The target is 2,3-bisphosphoglycerate-dependent phosphoglycerate mutase.

Target sequence: MKTLLIVRHAKSSWEYPVDDKDRTLKLRGIKDAHLVANHIADKINTPDVIYSSIANRALHTCAIFTRCLNYPFEKVVIKESMYDFGGSGLVETIKSCDDAVDTLMVFGHNHAITAVVNTYGSKLFDNVPTSGAVVIQFETDSWKTINDGSTILKVFPKDLK

Starting minibinder: SRARRRRIQEEQIQELGLVLDIADERLEDLDDDGDDSEEARGWKIILKIVRKIARFLIRILRNNPDVSEKSLRRIEKIIRIFQKIVFR

Predicted structure:
Amino acid sequence: MKTLLIVRHAKSSWEYPVDDKDRTLKLRGIKDAHLVANHIADKINTPDVIYSSIANRALHTCAIFTRCLNYPFEKVVIKESMYDFGGSGLVETIKSCDDAVDTLMVFGHNHAITAVVNTYGSKLFDNVPTSGAVVIQFETDSWKTINDGSTILKVFPKDLK
Amino acid sequence: SRARRRRIQEEQIQELGLVLDIADERLEDLDDDGDDSEEARGWKIILKIVRKIARFLIRILRNNPDVSEKSLRRIEKIIRIFQKIVFR
């Protein structure tokens, strides 16, 4: 049994003229991330491993979630392939995970995330919103062979307000 | 040449994916703000069109590993236009 928790970074800011990787979160994004993270912390066990994109918005979202989950932020693994908008980098990253890991949480970007949850989960989403989290379980013993997963949880900010 | 075209297609999928990500965030902002001005309505229309076309182009690029050089150049022009729209 493999469990994937996939999180789209929180709502980000266009307020400053910086490169995409350097864009920050909006205040509402920070509030939404805390709301979703607290809800998830009540529902799941602490993940075995957490991967994040290098983008500031993903890292900040990840930092909020790790605090709520009591996961040491210094253990987060930053993966360049998580900075992916198409989906292939995200899939490659998930499938490369060590098979000793049972529960993997990842922080990434749309529309890679929406594509992956629709391809590998059992529930179709028009869109995974910012700060949105989706949990998929696979009846397999290897991340390389994940397919036909069961979507067991979705936590979107608007559903919690 | 085939390898080069495949690399171009992957790069275009990434660029269109980024355009989609930004357009989605901007549409979320417009919905949340509740602004019914002519300017806000115009932006909603534009961003929805960008999103629809970008999704379509990604699907084309994913499902057709051997897109012609001429088509790739046309897609590149569309990407540049969309980038200017969403990065405003």
């Amino acid at each position: 049994m493999k469990t994937l928790l996939i999180v789209r970074h929180a709502k980000s800011s266009w307020e400053y003229p910086v490169d995409d990787k350097d864009r920050t979160l909006k205040l509402r994004g920070i509030k939404d991330a805390h709301l979703v993270a607290n809800h998830i912390a009540d529902k799941i066990n602490t993940p075995d491993v957490i991967y994040s994109s290098i983008a500031n918005r993903a890292l900040h979202t990840c930092a909020i979630f790790t605090r709520c989950l009591n996961y040491p932020f210094e253990k987060v693994v930053i993966k360049e392939s998580m900075y992916d908008f198409g989906g292939s980098g995200l899939v490659e990253t998930i499938k490369s995970c060590d098979d000793a890991v049972d529960t993997l949480m990842v922080f990434g970007h749309n529309h890679a995330i929406t594509a992956v949850v629709n391809t590998y989960g059992s529930k179709l989403f028009d869109n995974v919103p910012t700060s949105g989290a989706v949990v998929i379980q696979f009846e397999t013993d290897s991340w390389k062979t994940i397919n036909d997963g069961s979507t067991i949880l979705k936590v979107f900010p608007k559903d919690l307000k | 040449s085939r390898a080069r075209r495949r690399r171009i297609q992957e790069e275009q999928i990434q660029e269109l994916g980024l355009v989609l990500d930004i357009a989605d965030e901007r549409l979320e902002d417009l919905d949340d703000d509740g602004d019914d001005s002519e300017e806000a309505r115009g932006w909603k229309i534009i961003l929805k069109i960008v999103r629809k076309i970008a999704r379509f182009l990604i699907r084309i690029l994913r499902n057709n590993p051997d897109v012609s050089e001429k088509s790739l150049r046309r897609i590149e022009k569309i990407i540049r236009i969309f980038q200017k729209i969403v990065f405003r």

Every structure and binding outcome here comes from computation, not measurement.

## Round 1

What does I13V/E25L do to the starting binder?

Prediction: The modelled interface deteriorates sharply, so the start remains the parent. Binder Glu25 hydrogen-bonds to target Ser12 and forms a salt bridge with Arg23, while binder Ile13 rests on target Gly86. The variant cannot be placed reliably. Leucine probably suits the polar site poorly, but the two swaps are not tested separately.

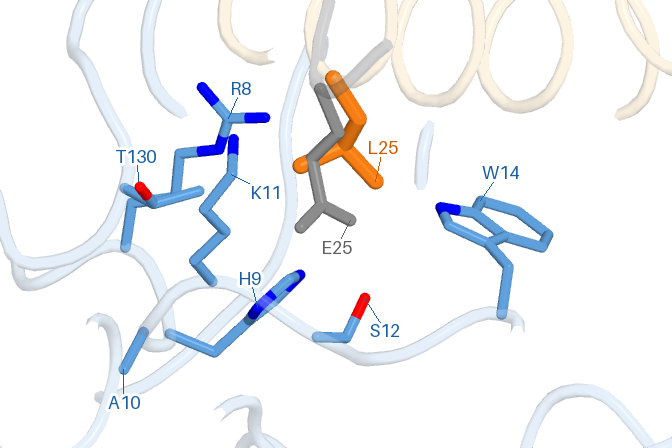
E25L near target Lys11, Ser12 and Thr130, with the old side chain gray, the new one orange and target residues blue. In every panel, a dashed line is a polar contact in that particular model; the discussion ignores those that don't recur across predictions.

## Round 2

How does L18R/R62D fare?

Prediction: It outperforms the parent in silico and replaces it. Binder Arg18 keeps leucine's contact with target Phe85 and adds a salt bridge to target Asp20. Binder position 62 loses its hydrogen bond to the target's Gly86 backbone. The new charge pair is a plausible benefit, though either swap could be responsible.

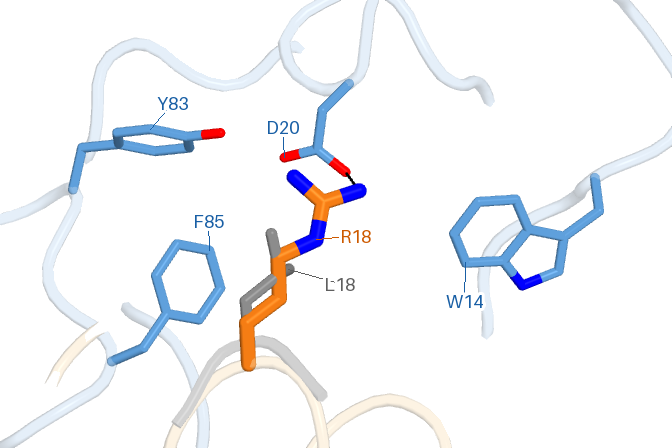
L18R beside target Asp20 and Phe85.

## Round 3

What follows from R55W?

Prediction: Predicted affinity increases, and the swap is kept. On the binder's second helix, Arg55 pairs with target Asp126; Trp55 instead lies against target His111 and Ala115 and hydrogen-bonds to the histidine. A broad ring with a hydrogen-bond donor seems to suit this patch better than a flexible, charged chain.

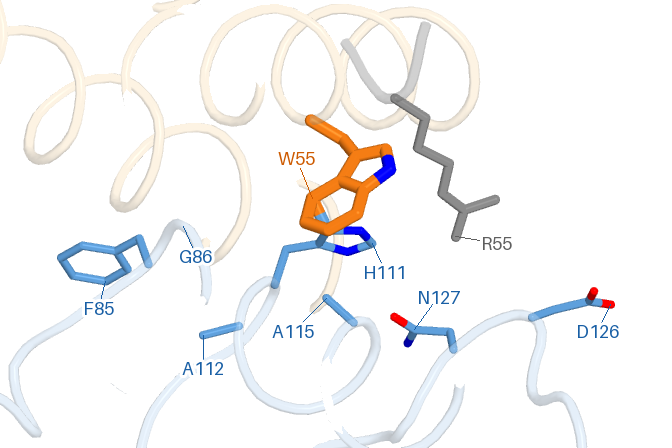
R55W among target His111, Ala115 and Asp126.

## Round 4

What happens with L20D/D32E, both on the first helix?

Prediction: The modelled interface improves, giving a new parent. Binder Asp20 adds a hydrogen bond to target His111 that leucine's side chain cannot make. The longer binder Glu32 keeps the salt bridge to target Arg28 and also nestles against it. The binder shifts as well, so the gain cannot be assigned to one contact.

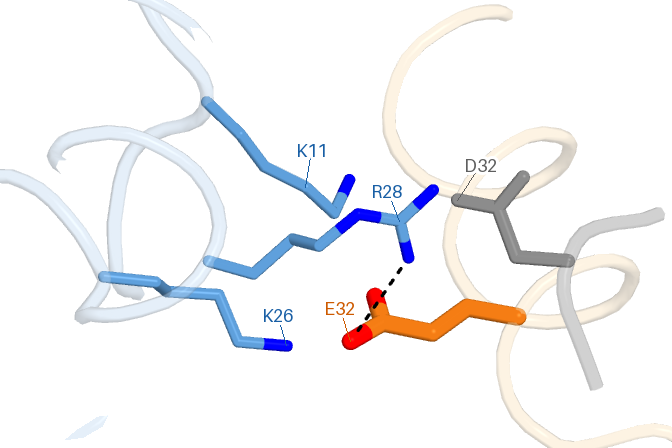
D32E near target Lys11, Lys26 and Arg28.

## Round 5

How does E10R/R18K compare with the parent?

Prediction: Predicted affinity is about the same, and the parent stays. Binder Lys18, like arginine, touches target Phe85 and pairs with target Asp20, suggesting that either long, positive side chain serves. Binder position 10 has no lasting target contact in either form.

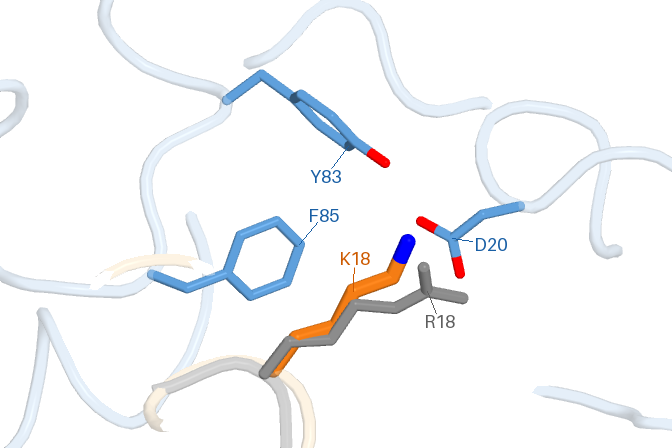
R18K beside target Asp20, Tyr83 and Phe85.

## Round 6

What is the effect of Q14D?

Prediction: The variant roughly ties in silico and is not adopted. Binder Gln14 hydrogen-bonds to target Asp84 and the Phe85 backbone. Aspartate bonds to the backbones of target Phe85 and Gly86 but brings its negative charge near Asp84, so attraction and repulsion may cancel.

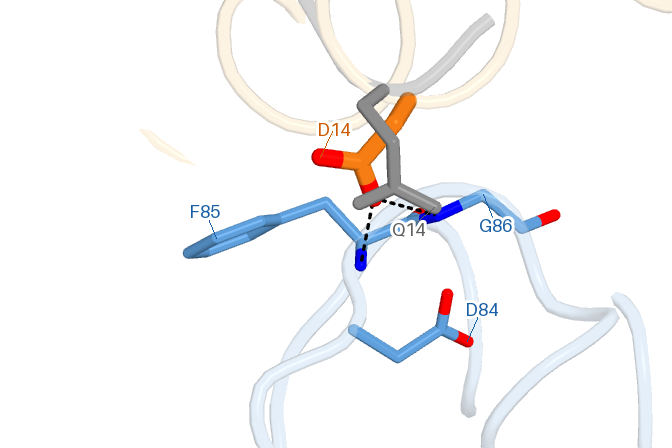
Q14D beside target Asp84, Phe85 and Gly86.

## Round 7

What comes of I22R/R41K/S71D?

Prediction: This is a better predicted binder, and all three swaps carry forward. Binder Arg22 lies against target Trp14, as isoleucine does, and binder Asp21 now touches that ring too. Binder positions 41 and 71 make no steady target contact before or after. Arginine's flat, charged tip may favor the aromatic ring, though this round alone cannot single it out.

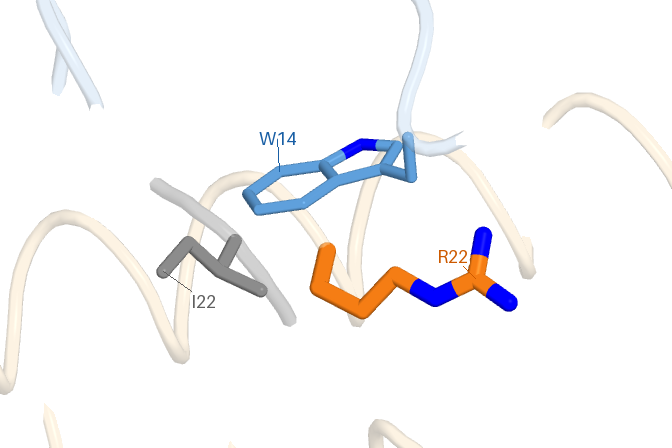
I22R against target Trp14.

## Round 8

Where does D24F/R51I/W55M leave the design?

Prediction: Predicted affinity decreases steeply, and the parent is retained. Binder position 24 trades a salt bridge with target Arg8 for contact with Asn127, while binder position 51 loses its hydrogen bond to that asparagine. Binder Met55 reaches target His111 but, unlike tryptophan, misses Thr114. Lost polar bonds and reduced packing may both contribute.

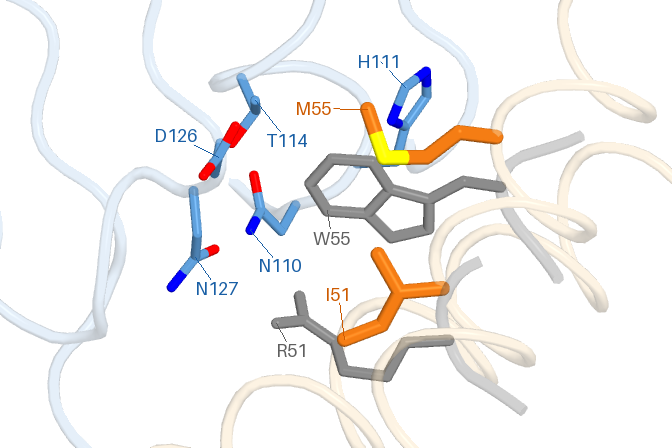
W55M/R51I near target His111, Thr114 and Asn127.

## Round 9

How does the design respond to D24G/F87L?

Prediction: It underperforms in silico, and both swaps are dropped. Binder Gly24 cannot form the salt bridge to target Arg8, and glycine may also loosen the helix. On the binder's third helix, Leu87 loses phenylalanine's contact with target Trp14. Either loss could explain the result.

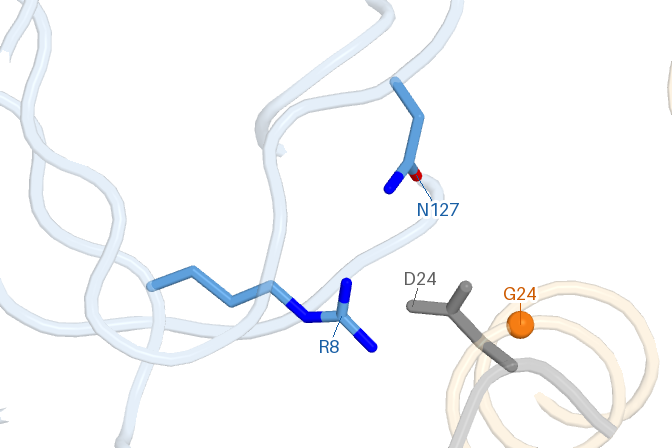
D24G near target Arg8 and Asn127.

## Round 10

What does R22I do on its own?

Prediction: It yields a poorer predicted binder, so binder Arg22 stays. Both side chains touch target Trp14, but with isoleucine, binder Asp21 loses that ring and binder Ile13 loses target Phe85. This reversal isolates one swap from round 7 and supports a real contribution from arginine in the model, perhaps through how the helix sits.

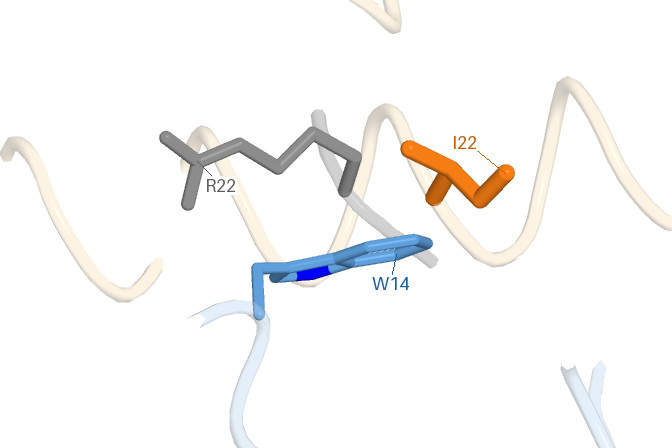
R22I against target Trp14.

## Round 11

What changes with E25D/D62Q?

Prediction: The modelled interface holds about level, and the parent continues. The shorter binder Asp25 gives up hydrogen bonds to target Ser12 but gains a salt bridge to Lys11 and a hydrogen bond to Trp14. Binder Gln62 bonds to target Gly86 instead of Ser88 and removes a negative charge near target Asp84. These trades appear to balance.

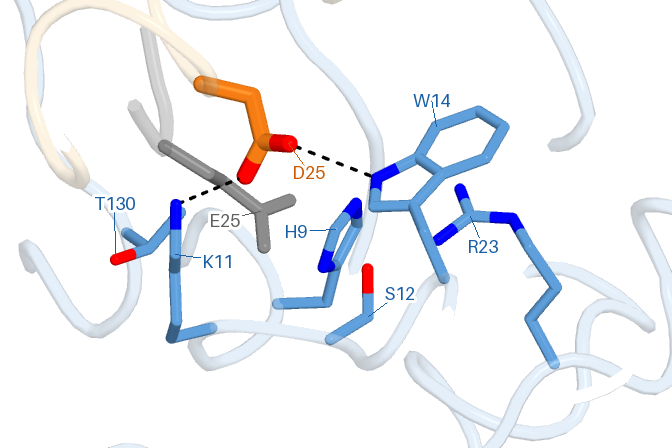
E25D among target Lys11, Ser12 and Trp14.

## Round 12

How does R22A/R59D perform?

Prediction: Predicted affinity is essentially unchanged, and neither swap is kept. Binder Ala22 still touches target Trp14, while binder Asp59 only grazes target His111, where arginine rests against it. The contacts do not explain why this pair is tolerated when R22I is not, but a positive charge at position 22 seems dispensable.

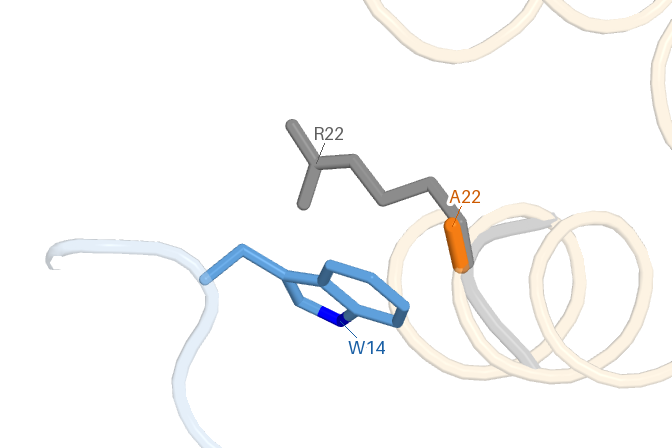
R22A against target Trp14.

## Round 13

What results from R18H/W55R/D62R?

Prediction: The modelled interface deteriorates, leaving the parent in place. Binder His18 touches target Phe85 but lacks the salt bridge to target Asp20. Binder Arg55 leaves target Thr114 for Asp126, and binder Arg62 bonds to target Gly86 rather than Ser88. The decline agrees with round 3's preference for tryptophan, although all three swaps may matter.

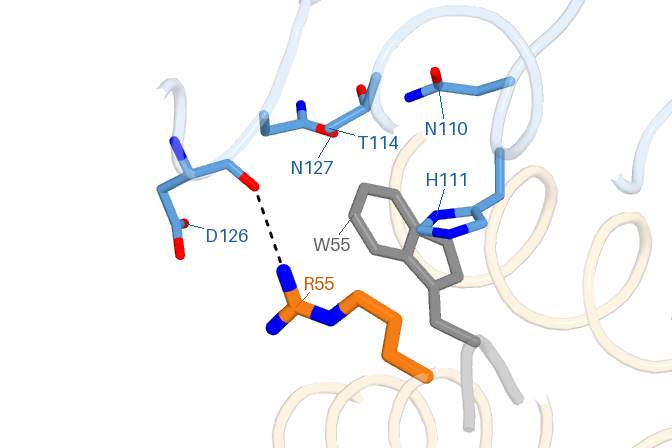
W55R near target His111, Thr114 and Asp126.

## Round 14

What about W55Y, one aromatic residue for another?

Prediction: Tyrosine underperforms tryptophan in silico and is set aside. Binder Tyr55 keeps target His111 but loses Thr114, and binder Ile58 and Arg59 also come away from the histidine. Alongside the arginine result, this suggests that tryptophan's larger ring system fits the patch especially well.

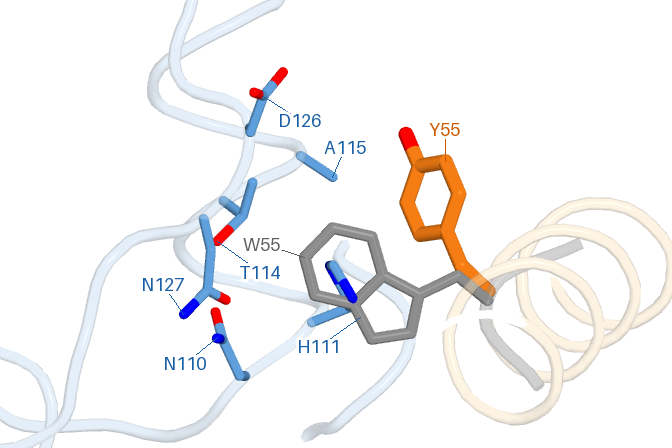
W55Y near target His111, Thr114 and Ala115.

## Round 15

How does D21Y/R59L turn out?

Prediction: Predicted affinity decreases, so the parent stands. Binder Asp21 forms salt bridges with target Arg8, Arg23 and Arg57. Tyrosine hydrogen-bonds to target His9, Arg23 and Arg57 and adds packing, but a neutral ring probably complements this positive pocket less well. Binder Leu59 also loses target His111, which leaves the cause uncertain.

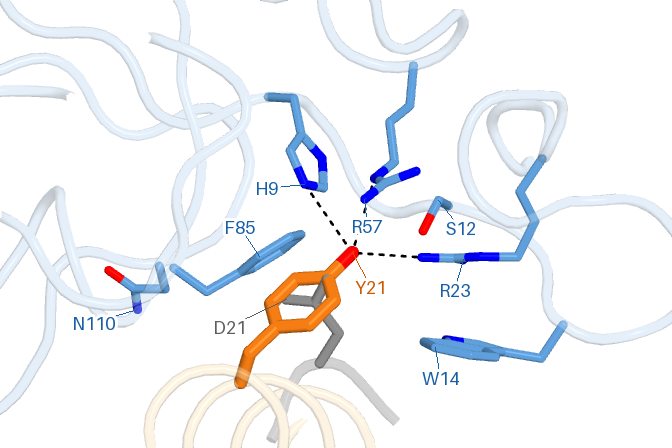
D21Y among target His9, Trp14, Arg23 and Arg57.

## Round 16

What does Q14G/E28K bring?

Prediction: The variant is a far poorer predicted binder and is discarded. Binder Gln14 leans on target Tyr83 and Phe85, whereas glycine scarcely reaches Phe85. Binder Glu28 pairs with target Lys11 and hydrogen-bonds to Thr130; lysine instead pairs with target Asp32 and approaches the positive target Lys161. Binder Asp21 and Glu25 lose bonds too. Charge reversal and a more flexible helix could each play a part.

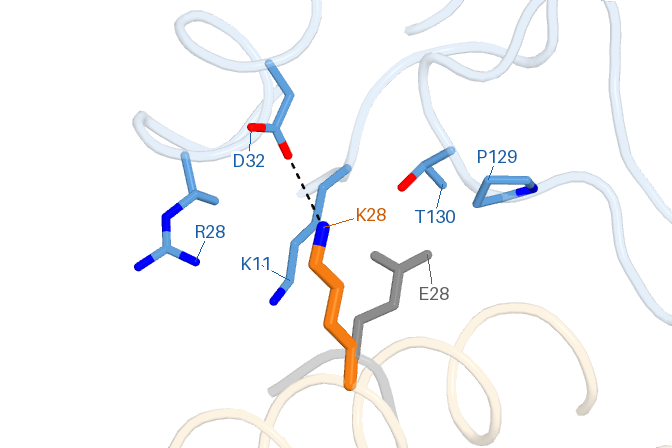
E28K near target Lys11, Asp32 and Thr130.

## What the predictions favor

The best design is the parent from round 7, which carries L18R/L20D/I22R/D32E/R41K/R55W/R62D/S71D and far outperforms the start in silico.

Final sequence: SRARRRRIQEEQIQELGRVDDRADERLEDLDEDGDDSEEAKGWKIILKIVRKIAWFLIRILDNNPDVSEKDLRRIEKIIRIFQKIVFR

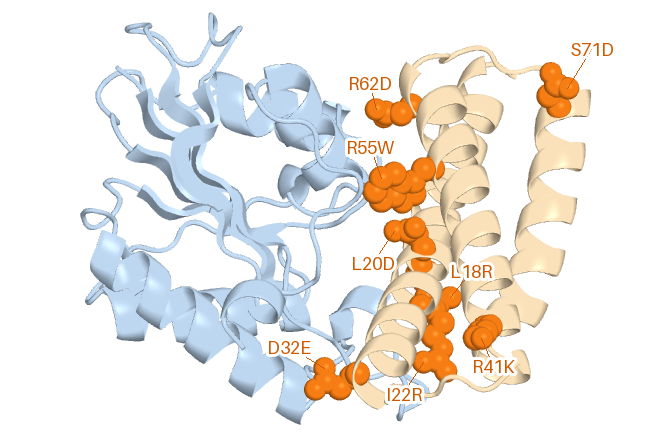
The final complex, with the target pale blue, the binder pale orange and side chains that differ from the start as orange spheres.

The predictions favor an acidic face on the binder's first helix. Binder Asp21 and Asp24 meet the arginine cluster around target Arg8, binder Glu25 and Glu28 engage target Lys11, Ser12 and Thr130, and binder Asp29 and Glu32 pair with target Arg28. Binder position 18 suits the opposite charge, with arginine or lysine facing target Asp20.

Packing surrounds these charges. The clearest preference is for tryptophan at binder position 55, against target His111 and Thr114. At binder position 22, beside target Trp14, arginine is favored over isoleucine, though alanine is tolerated in a paired swap. Binder Phe87 also contacts that ring, while binder Ile13 and Gln14 cover target Phe85.

The predictions argue against tyrosine or arginine at binder position 55. They also discourage removing or reversing the negative charge at binder positions 21, 24, 25 and 28, although that evidence comes entirely from combined swaps.